# Designing a minibinder for a DUF4174 domain-containing protein

The target is a DUF4174 domain-containing protein from Methylophaga aminisulfidivorans.

Target sequence: MKSALLVSLLFLTPLFLKAEEKLLQSLADLQWKNRIILIQSTKDTISQQQLTTAETAIKDRDIVWFLLENDKLKTNYIGNVADTISNEVHSKLMTNDTSVILIGKDGGIKTLQSQLDLSELFSDIDVMPMRQREMQK

Starting binder: MERYFFDSPGPVYLEDNLKIFKQGVEYVKEQGDYEWLEELAEEYKDIPEMKNYVEKAMKELLEELQ

Predicted complex (target, then binder):
Amino acid sequence: MKSALLVSLLFLTPLFLKAEEKLLQSLADLQWKNRIILIQSTKDTISQQQLTTAETAIKDRDIVWFLLENDKLKTNYIGNVADTISNEVHSKLMTNDTSVILIGKDGGIKTLQSQLDLSELFSDIDVMPMRQREMQK
Amino acid sequence: MERYFFDSPGPVYLEDNLKIFKQGVEYVKEQGDYEWLEELAEEYKDIPEMKNYVEKAMKELLEELQ
């Protein structure tokens, strides 16, 4: 009759939804979805440990972070990241002569820091009108 | 004129940010937040291009909900 065919369609459908393409080709692809923190580790800092420890607060604010450390890019982005993203991150940090950048959901640079201070970045985010609206949920 | 936009921690100049304003209105519409669109239309009622853009988004959202 038809039962095995119907079961096969159901299994394939959910799998295709989970396999949605998530290749990040540019930081601009995150606009109106995520806030972005760019970090270059240029000194004896434990930036990745700070980012991992604050995971819940970071997720609550829709933050995707990118950490450049010894030519290696690390991120909390769920999915694949195009090879050009490392160059884009490096270029933004160099152009602004800084080690940390907060980018808002509108794609604009909001905060520059010489060392990662997540408490300051969270405070800057929490006064944004869109963040205020998000917290009303 | 300076206003606090969507995802900025401080005021921005409207003349330099019209594109971002329109994108933000589209975002609010996509979220279905009619109340926020009403607040934006009131906030920008003295700037016709911005007010009209918000009111257009309000009409579009109502049509989608029908």

All structures and binding outcomes here are computed predictions, not measurements.

## What follows from F to I at position 6, Y to I at 27 and D to Y at 33?

The binder's loop residue F6 and helical Y27 rest against target W32 and M130, with F6 also hydrogen-bonding to M130, backbone to backbone. Binder D33 forms a salt bridge with target R133.

The variant comes out far behind in the prediction and cannot be placed reliably. Losing two aromatic rings or the charge pair could be responsible, so the starting design remains the reference.

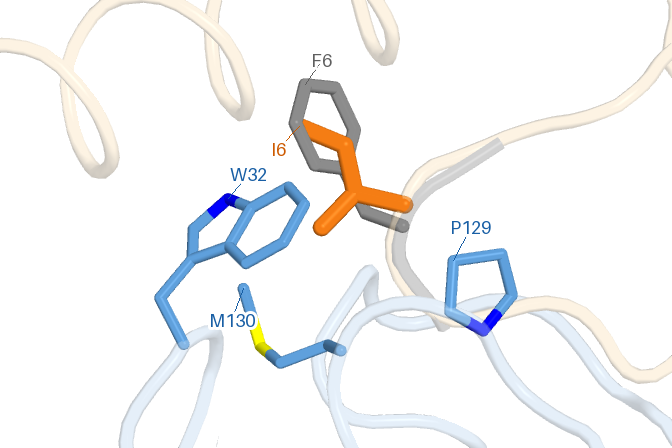
F to I at position 6 near target W32 and M130, with the old side chain gray, the new one orange and target residues blue. Here and below, any dashes link polar atoms that lie close in one sampled model; the description keeps to bonds found in a majority of the models.

## How do D to K at position 7, S to G at 8 and P to R at 9 fare?

In the binder's loop, D7 pairs with target R35, hydrogen-bonds to K105's backbone and touches G104, M128 and M130. S8 only grazes the target, while P9 lies against target K110, D124 and M128.

The predicted loss is large, and the binding geometry is uncertain. Lysine may be repelled by R35, though this trial cannot separate the replacements.

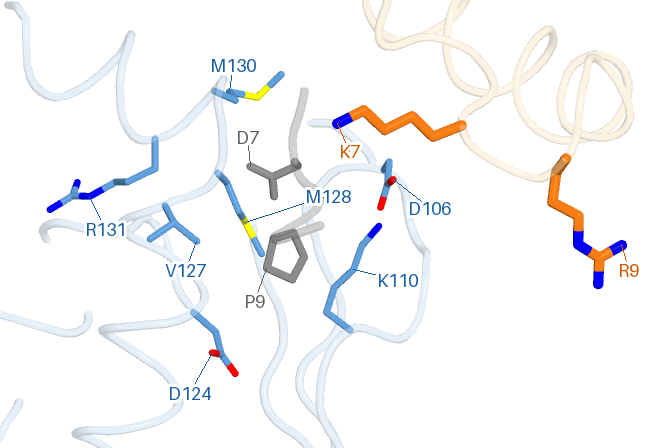
D to K at position 7 and P to R at 9, overlaid on the earlier pose near target K110, D124 and M128.

## What about P to Y at position 9, W to L at 36 and E to D at 64?

Alongside P9, this trial replaces binder W36, which leans from the second helix onto target M130 and R133, and E64, which has no lasting target contact.

The variant ranks far lower, with no dependable placement. Leucine may cover too little of the surface that tryptophan covers.

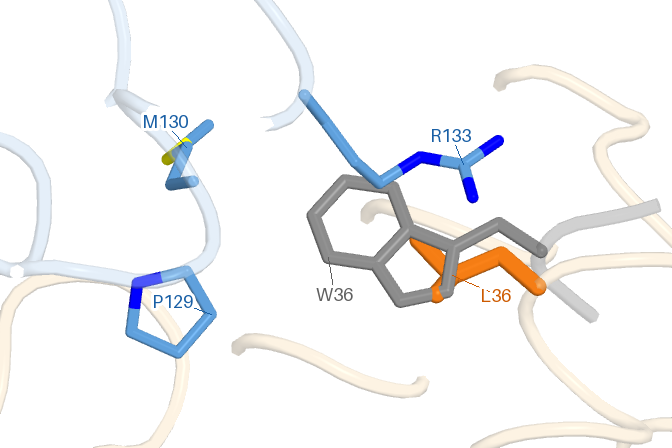
W to L at position 36 beside target P129, M130 and R133.

## What comes of F to V at position 6, Y to F at 27 and E to D at 35?

Binder F6 and Y27 share target W32 and M130, while E35 only brushes target R133.

Binding is much less likely, by the model, and the pose is unresolved. As in the first trial, a smaller, branched side chain replaces F6, making it a suspect.

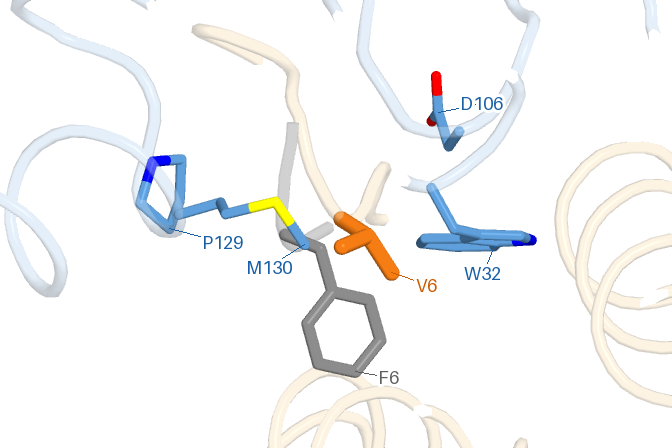
F to V at position 6 near target W32 and M130.

## How does F to S at position 5 combine with D to K at 7?

Binder F5 skims target P129, whereas D7 holds the salt bridge to target R35.

The predicted effect is strongly negative, and no clear arrangement emerges. Both variants with K7 lose heavily, which fits a need for negative charge there.

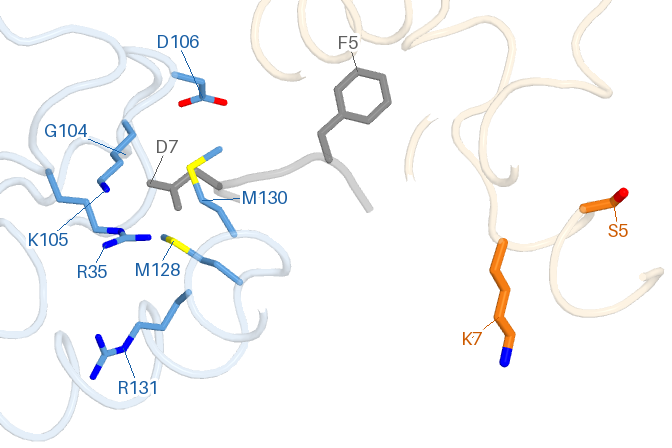
D to K at position 7 and F to S at 5, overlaid on the earlier pose near target R35, K105 and M128.

## What happens with S to F at position 8 and W to G at 36?

Binder S8 lightly contacts target K110, M128 and P129, and W36 covers target M130 and R133.

This pair falls far behind in the prediction, without a trustworthy pose. Glycine removes the side chain and tends to destabilize helices, although F8 could also crowd the loop.

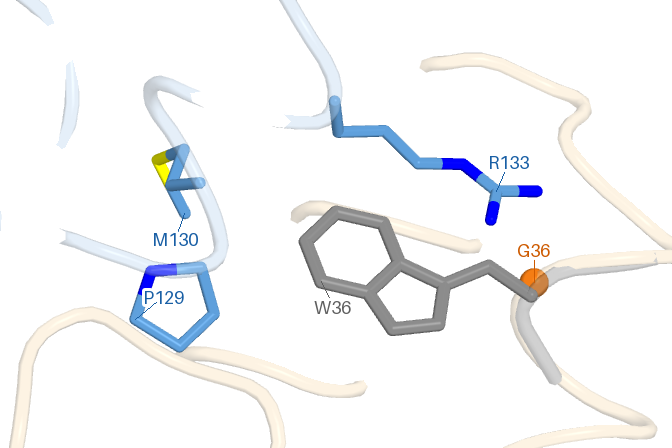
W to G at position 36, overlaid on the earlier pose near target M130 and R133.

## What does I to Y at position 20 do?

I20, in the binder's first helix, sits against target D106.

This single replacement brings a large predicted loss and leaves the binder's placement unclear. Tyrosine may be too bulky here.

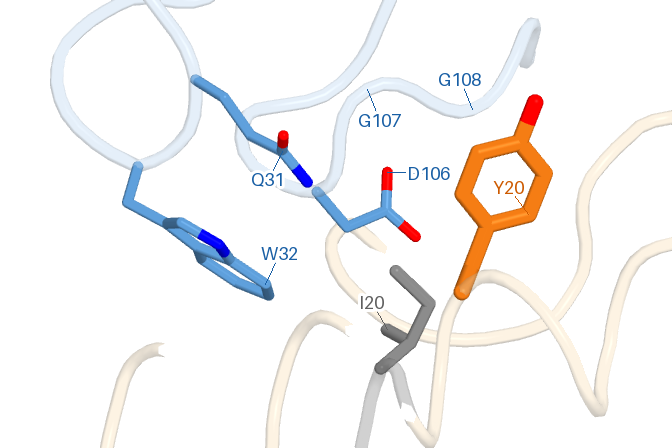
I to Y at position 20 near target W32 and D106.

## And Q to I at position 23?

On the same helix, binder Q23 hydrogen-bonds to target Q31 and W32 and lies against W32.

The design ranks much lower, and the model cannot settle on a complex. Isoleucine's side chain cannot form hydrogen bonds, which probably explains the cost.

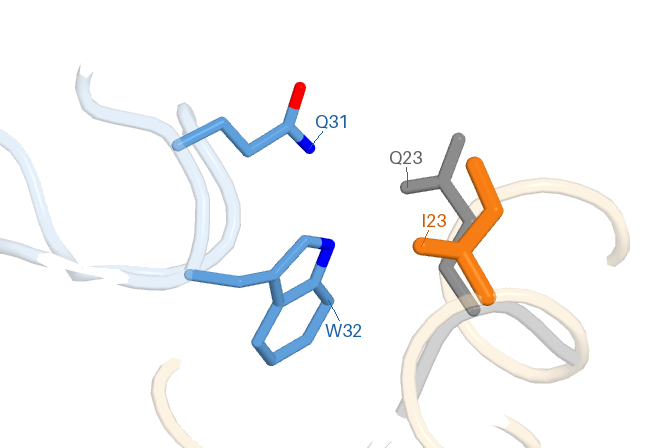
Q to I at position 23 beside target Q31 and W32.

## Where do P to L at position 9, I to N at 20 and Q to L at 23 lead?

These binder residues meet the target around D124, at D106 and at Q31 and W32, respectively.

The predicted loss is again large. L9 keeps proline's contacts, but N20 only grazes D106, and L23 brushes W32 without either hydrogen bond. The damage seems to lie along the first helix.

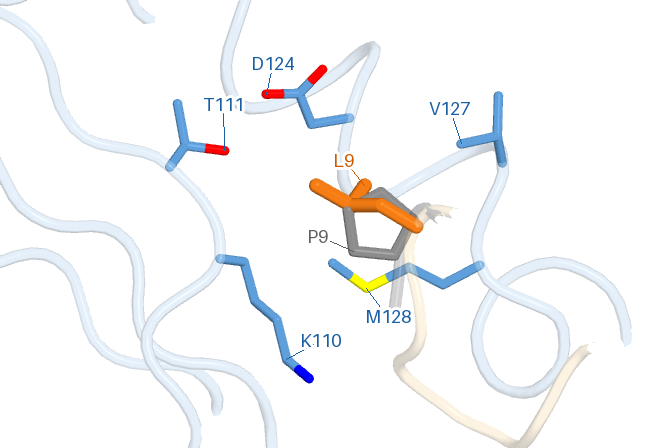
P to L at position 9 near target K110, D124 and M128.

## Does Y to R at position 13 matter?

Y13, in the binder's loop, makes no persistent contact with the target.

The variant comes out ahead in the prediction and becomes the reference. R13 has no lasting contact either, so the contacts do not explain the gain.

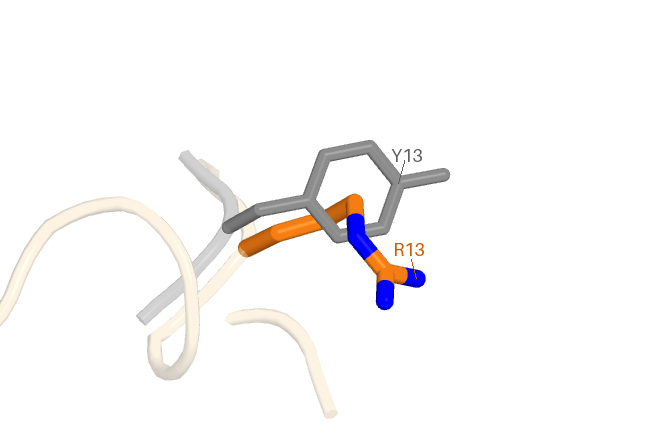
Y to R at position 13, with no target residue close enough to draw.

## What is the effect of P to Y at position 9 and E to D at 39?

Binder P9 rests on target K110, D124 and M128, and E39, in the second helix, pairs with target R133.

The variant ranks far below the reference. D39 keeps the salt bridge, and Y9 adds hydrogen bonds to target T111, D124 and the backbone of K110. However, binder I20 loses target D106, and Q23 loses its bond to Q31. The large ring may shift the binder, gaining local bonds at a cost elsewhere.

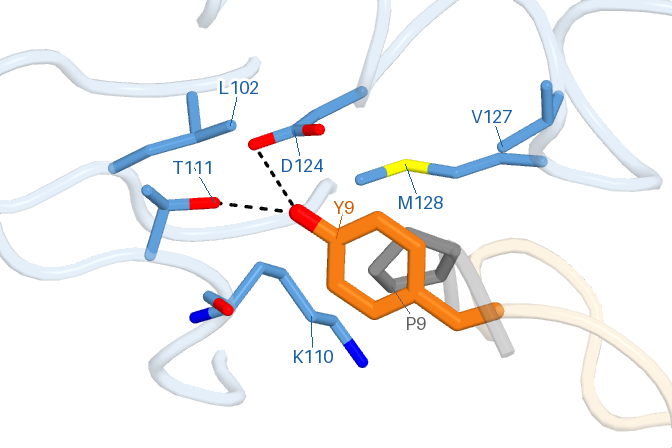
P to Y at position 9 near target K110, T111 and D124.

## How do F to G at position 5, S to E at 8 and Y to F at 27 play out?

In the reference, binder F5 grazes target P129, S8 hydrogen-bonds to target K110, and Y27 contacts target W32 and M130.

The result is a predicted gain, and all three join R13 in the reference. E8 forms a salt bridge with K110, though it approaches the target's similarly charged D106. G5 and F27 keep their predecessors' contacts, while binder F6 and I20 stop nestling against M130 and D106, respectively. The new charge pair may help, but no replacement is isolated.

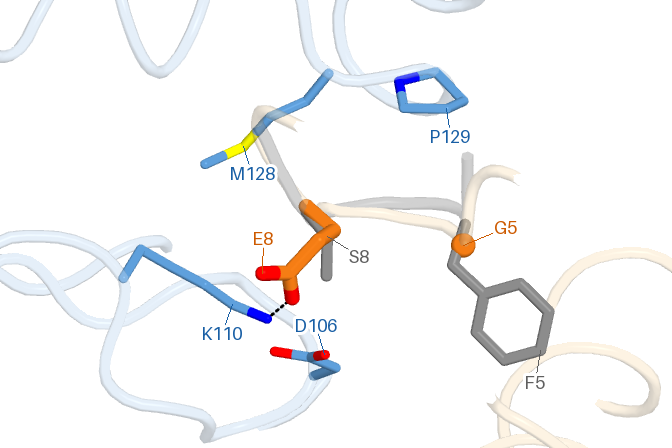
S to E at position 8 and F to G at 5 near target D106, K110 and P129.

## What about P to F at position 9, Q to M at 23 and F to W at 27?

Binder P9 lies by target D124, Q23 bonds to target Q31 and W32, and F27 meets target W32 and M130.

The model finds binding much less likely and offers no reliable pose. Methionine lacks glutamine's amide, and either larger ring could add crowding.

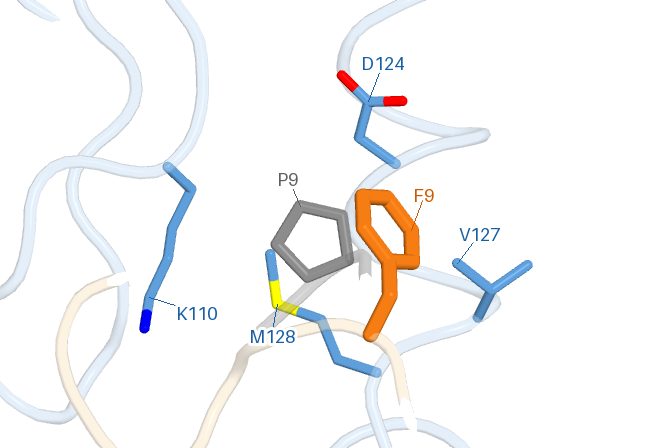
P to F at position 9 near target K110, D124 and M128.

## What changes with D to S at position 33?

D33, in the loop between the binder's first two helices, pairs with target R133.

The predicted effect is strongly negative, with the placement left in doubt. Serine is uncharged, so this lone replacement suggests that the salt bridge matters.

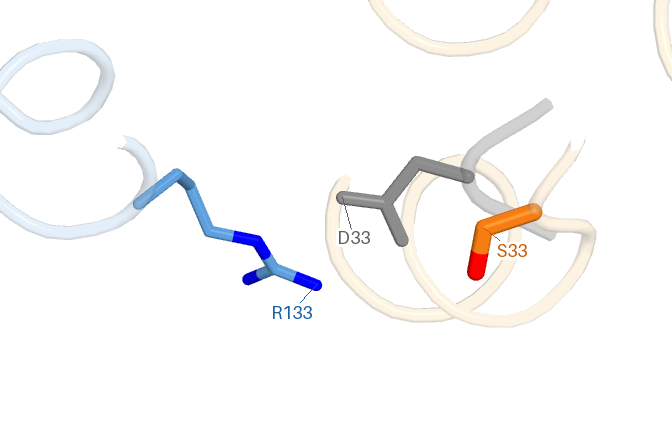
D to S at position 33, overlaid on the earlier pose beside target R133.

## How do G to Q at position 5, D to N at 7 and E to N at 35 compare?

Binder G5 and E35 lightly touch target P129 and R133, respectively. D7 pairs with target R35 and hydrogen-bonds to K105 and K110.

The variant lands far behind in the prediction and has no convincing pose. Asparagine keeps aspartate's shape without its charge, again pointing to the R35 salt bridge.

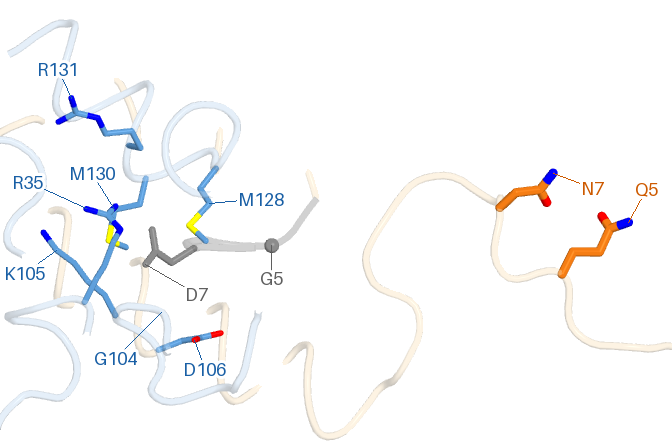
D to N at position 7 and G to Q at 5, overlaid on the earlier pose near target R35 and K105.

## What results from F to L at position 27 and D to N at 33?

Binder F27 sets its ring against target W32 and M130, while D33 pairs with target R133.

This design ranks far lower and cannot be positioned with confidence. Neutralizing position 33 may suffice, as serine suggests, leaving leucine's role unclear.

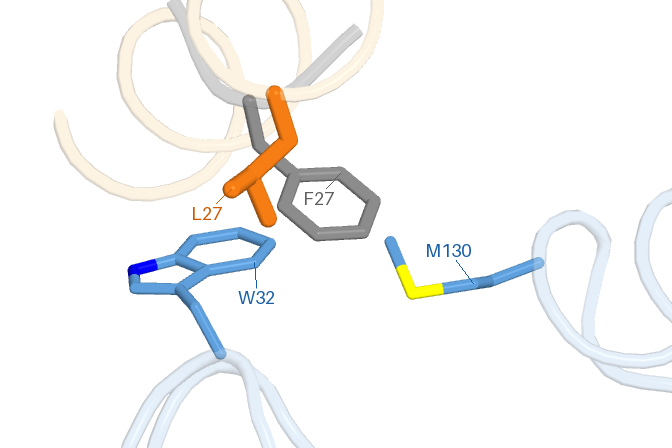
F to L at position 27, overlaid on the earlier pose near target W32 and M130.

## What do E to S at position 8 and P to K at 9 bring?

Binder E8 pairs with target K110 but sits near acidic D106. P9 contacts target K110, D124 and M128.

The pair comes out ahead in the prediction and is kept. The restored S8 hydrogen-bonds to K110, while K9 forms a salt bridge with D124 and hydrogen-bonds to target T111 and K110's backbone. Slender lysine plausibly reaches these partners without a ring's bulk, though easing repulsion from D106 may contribute too.

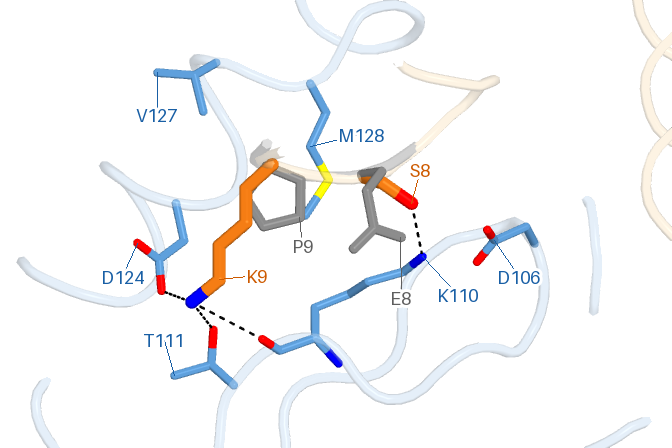
P to K at position 9 and E to S at 8 near target D106, K110, T111 and D124.

## The resulting design

This last reference is the best overall, ranking far above the start with a confidently predicted interface. It carries G5, K9, R13 and F27.

Final binder: MERYGFDSKGPVRLEDNLKIFKQGVEFVKEQGDYEWLEELAEEYKDIPEMKNYVEKAMKELLEELQ

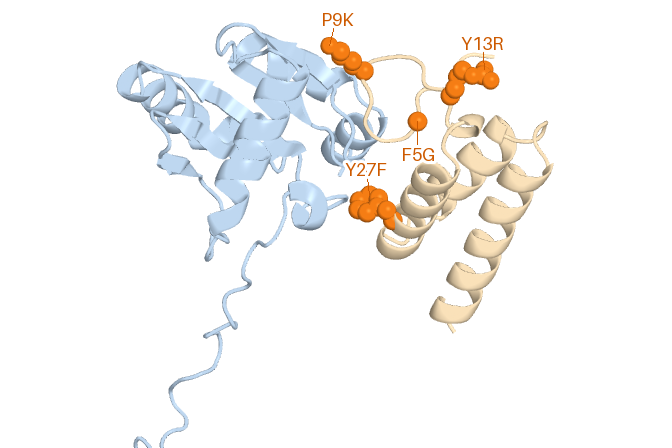
The final complex, with the target pale blue, the binder pale orange and side chains that differ from the start as orange spheres.

## What this target wants

The predictions favor a binder loop that matches the target's charges: aspartate at 7 for R35, and lysine at 9 for D124, with serine at 8 bonding to K110. They also favor acids at binder positions 33 and 39, facing target R133.

Around target W32 and M130, the preferred binder has aromatic residues (F6, F27 and W36), plus glutamine at 23 to hydrogen-bond with Q31 and W32. Arginine at 13 helps in the model for reasons the contacts leave open.

Single replacements argue against tyrosine at 20, isoleucine at 23 and serine at 33. Combined trials also caution against losing the charge at 7, placing rings at 9, or shrinking 6 or 36.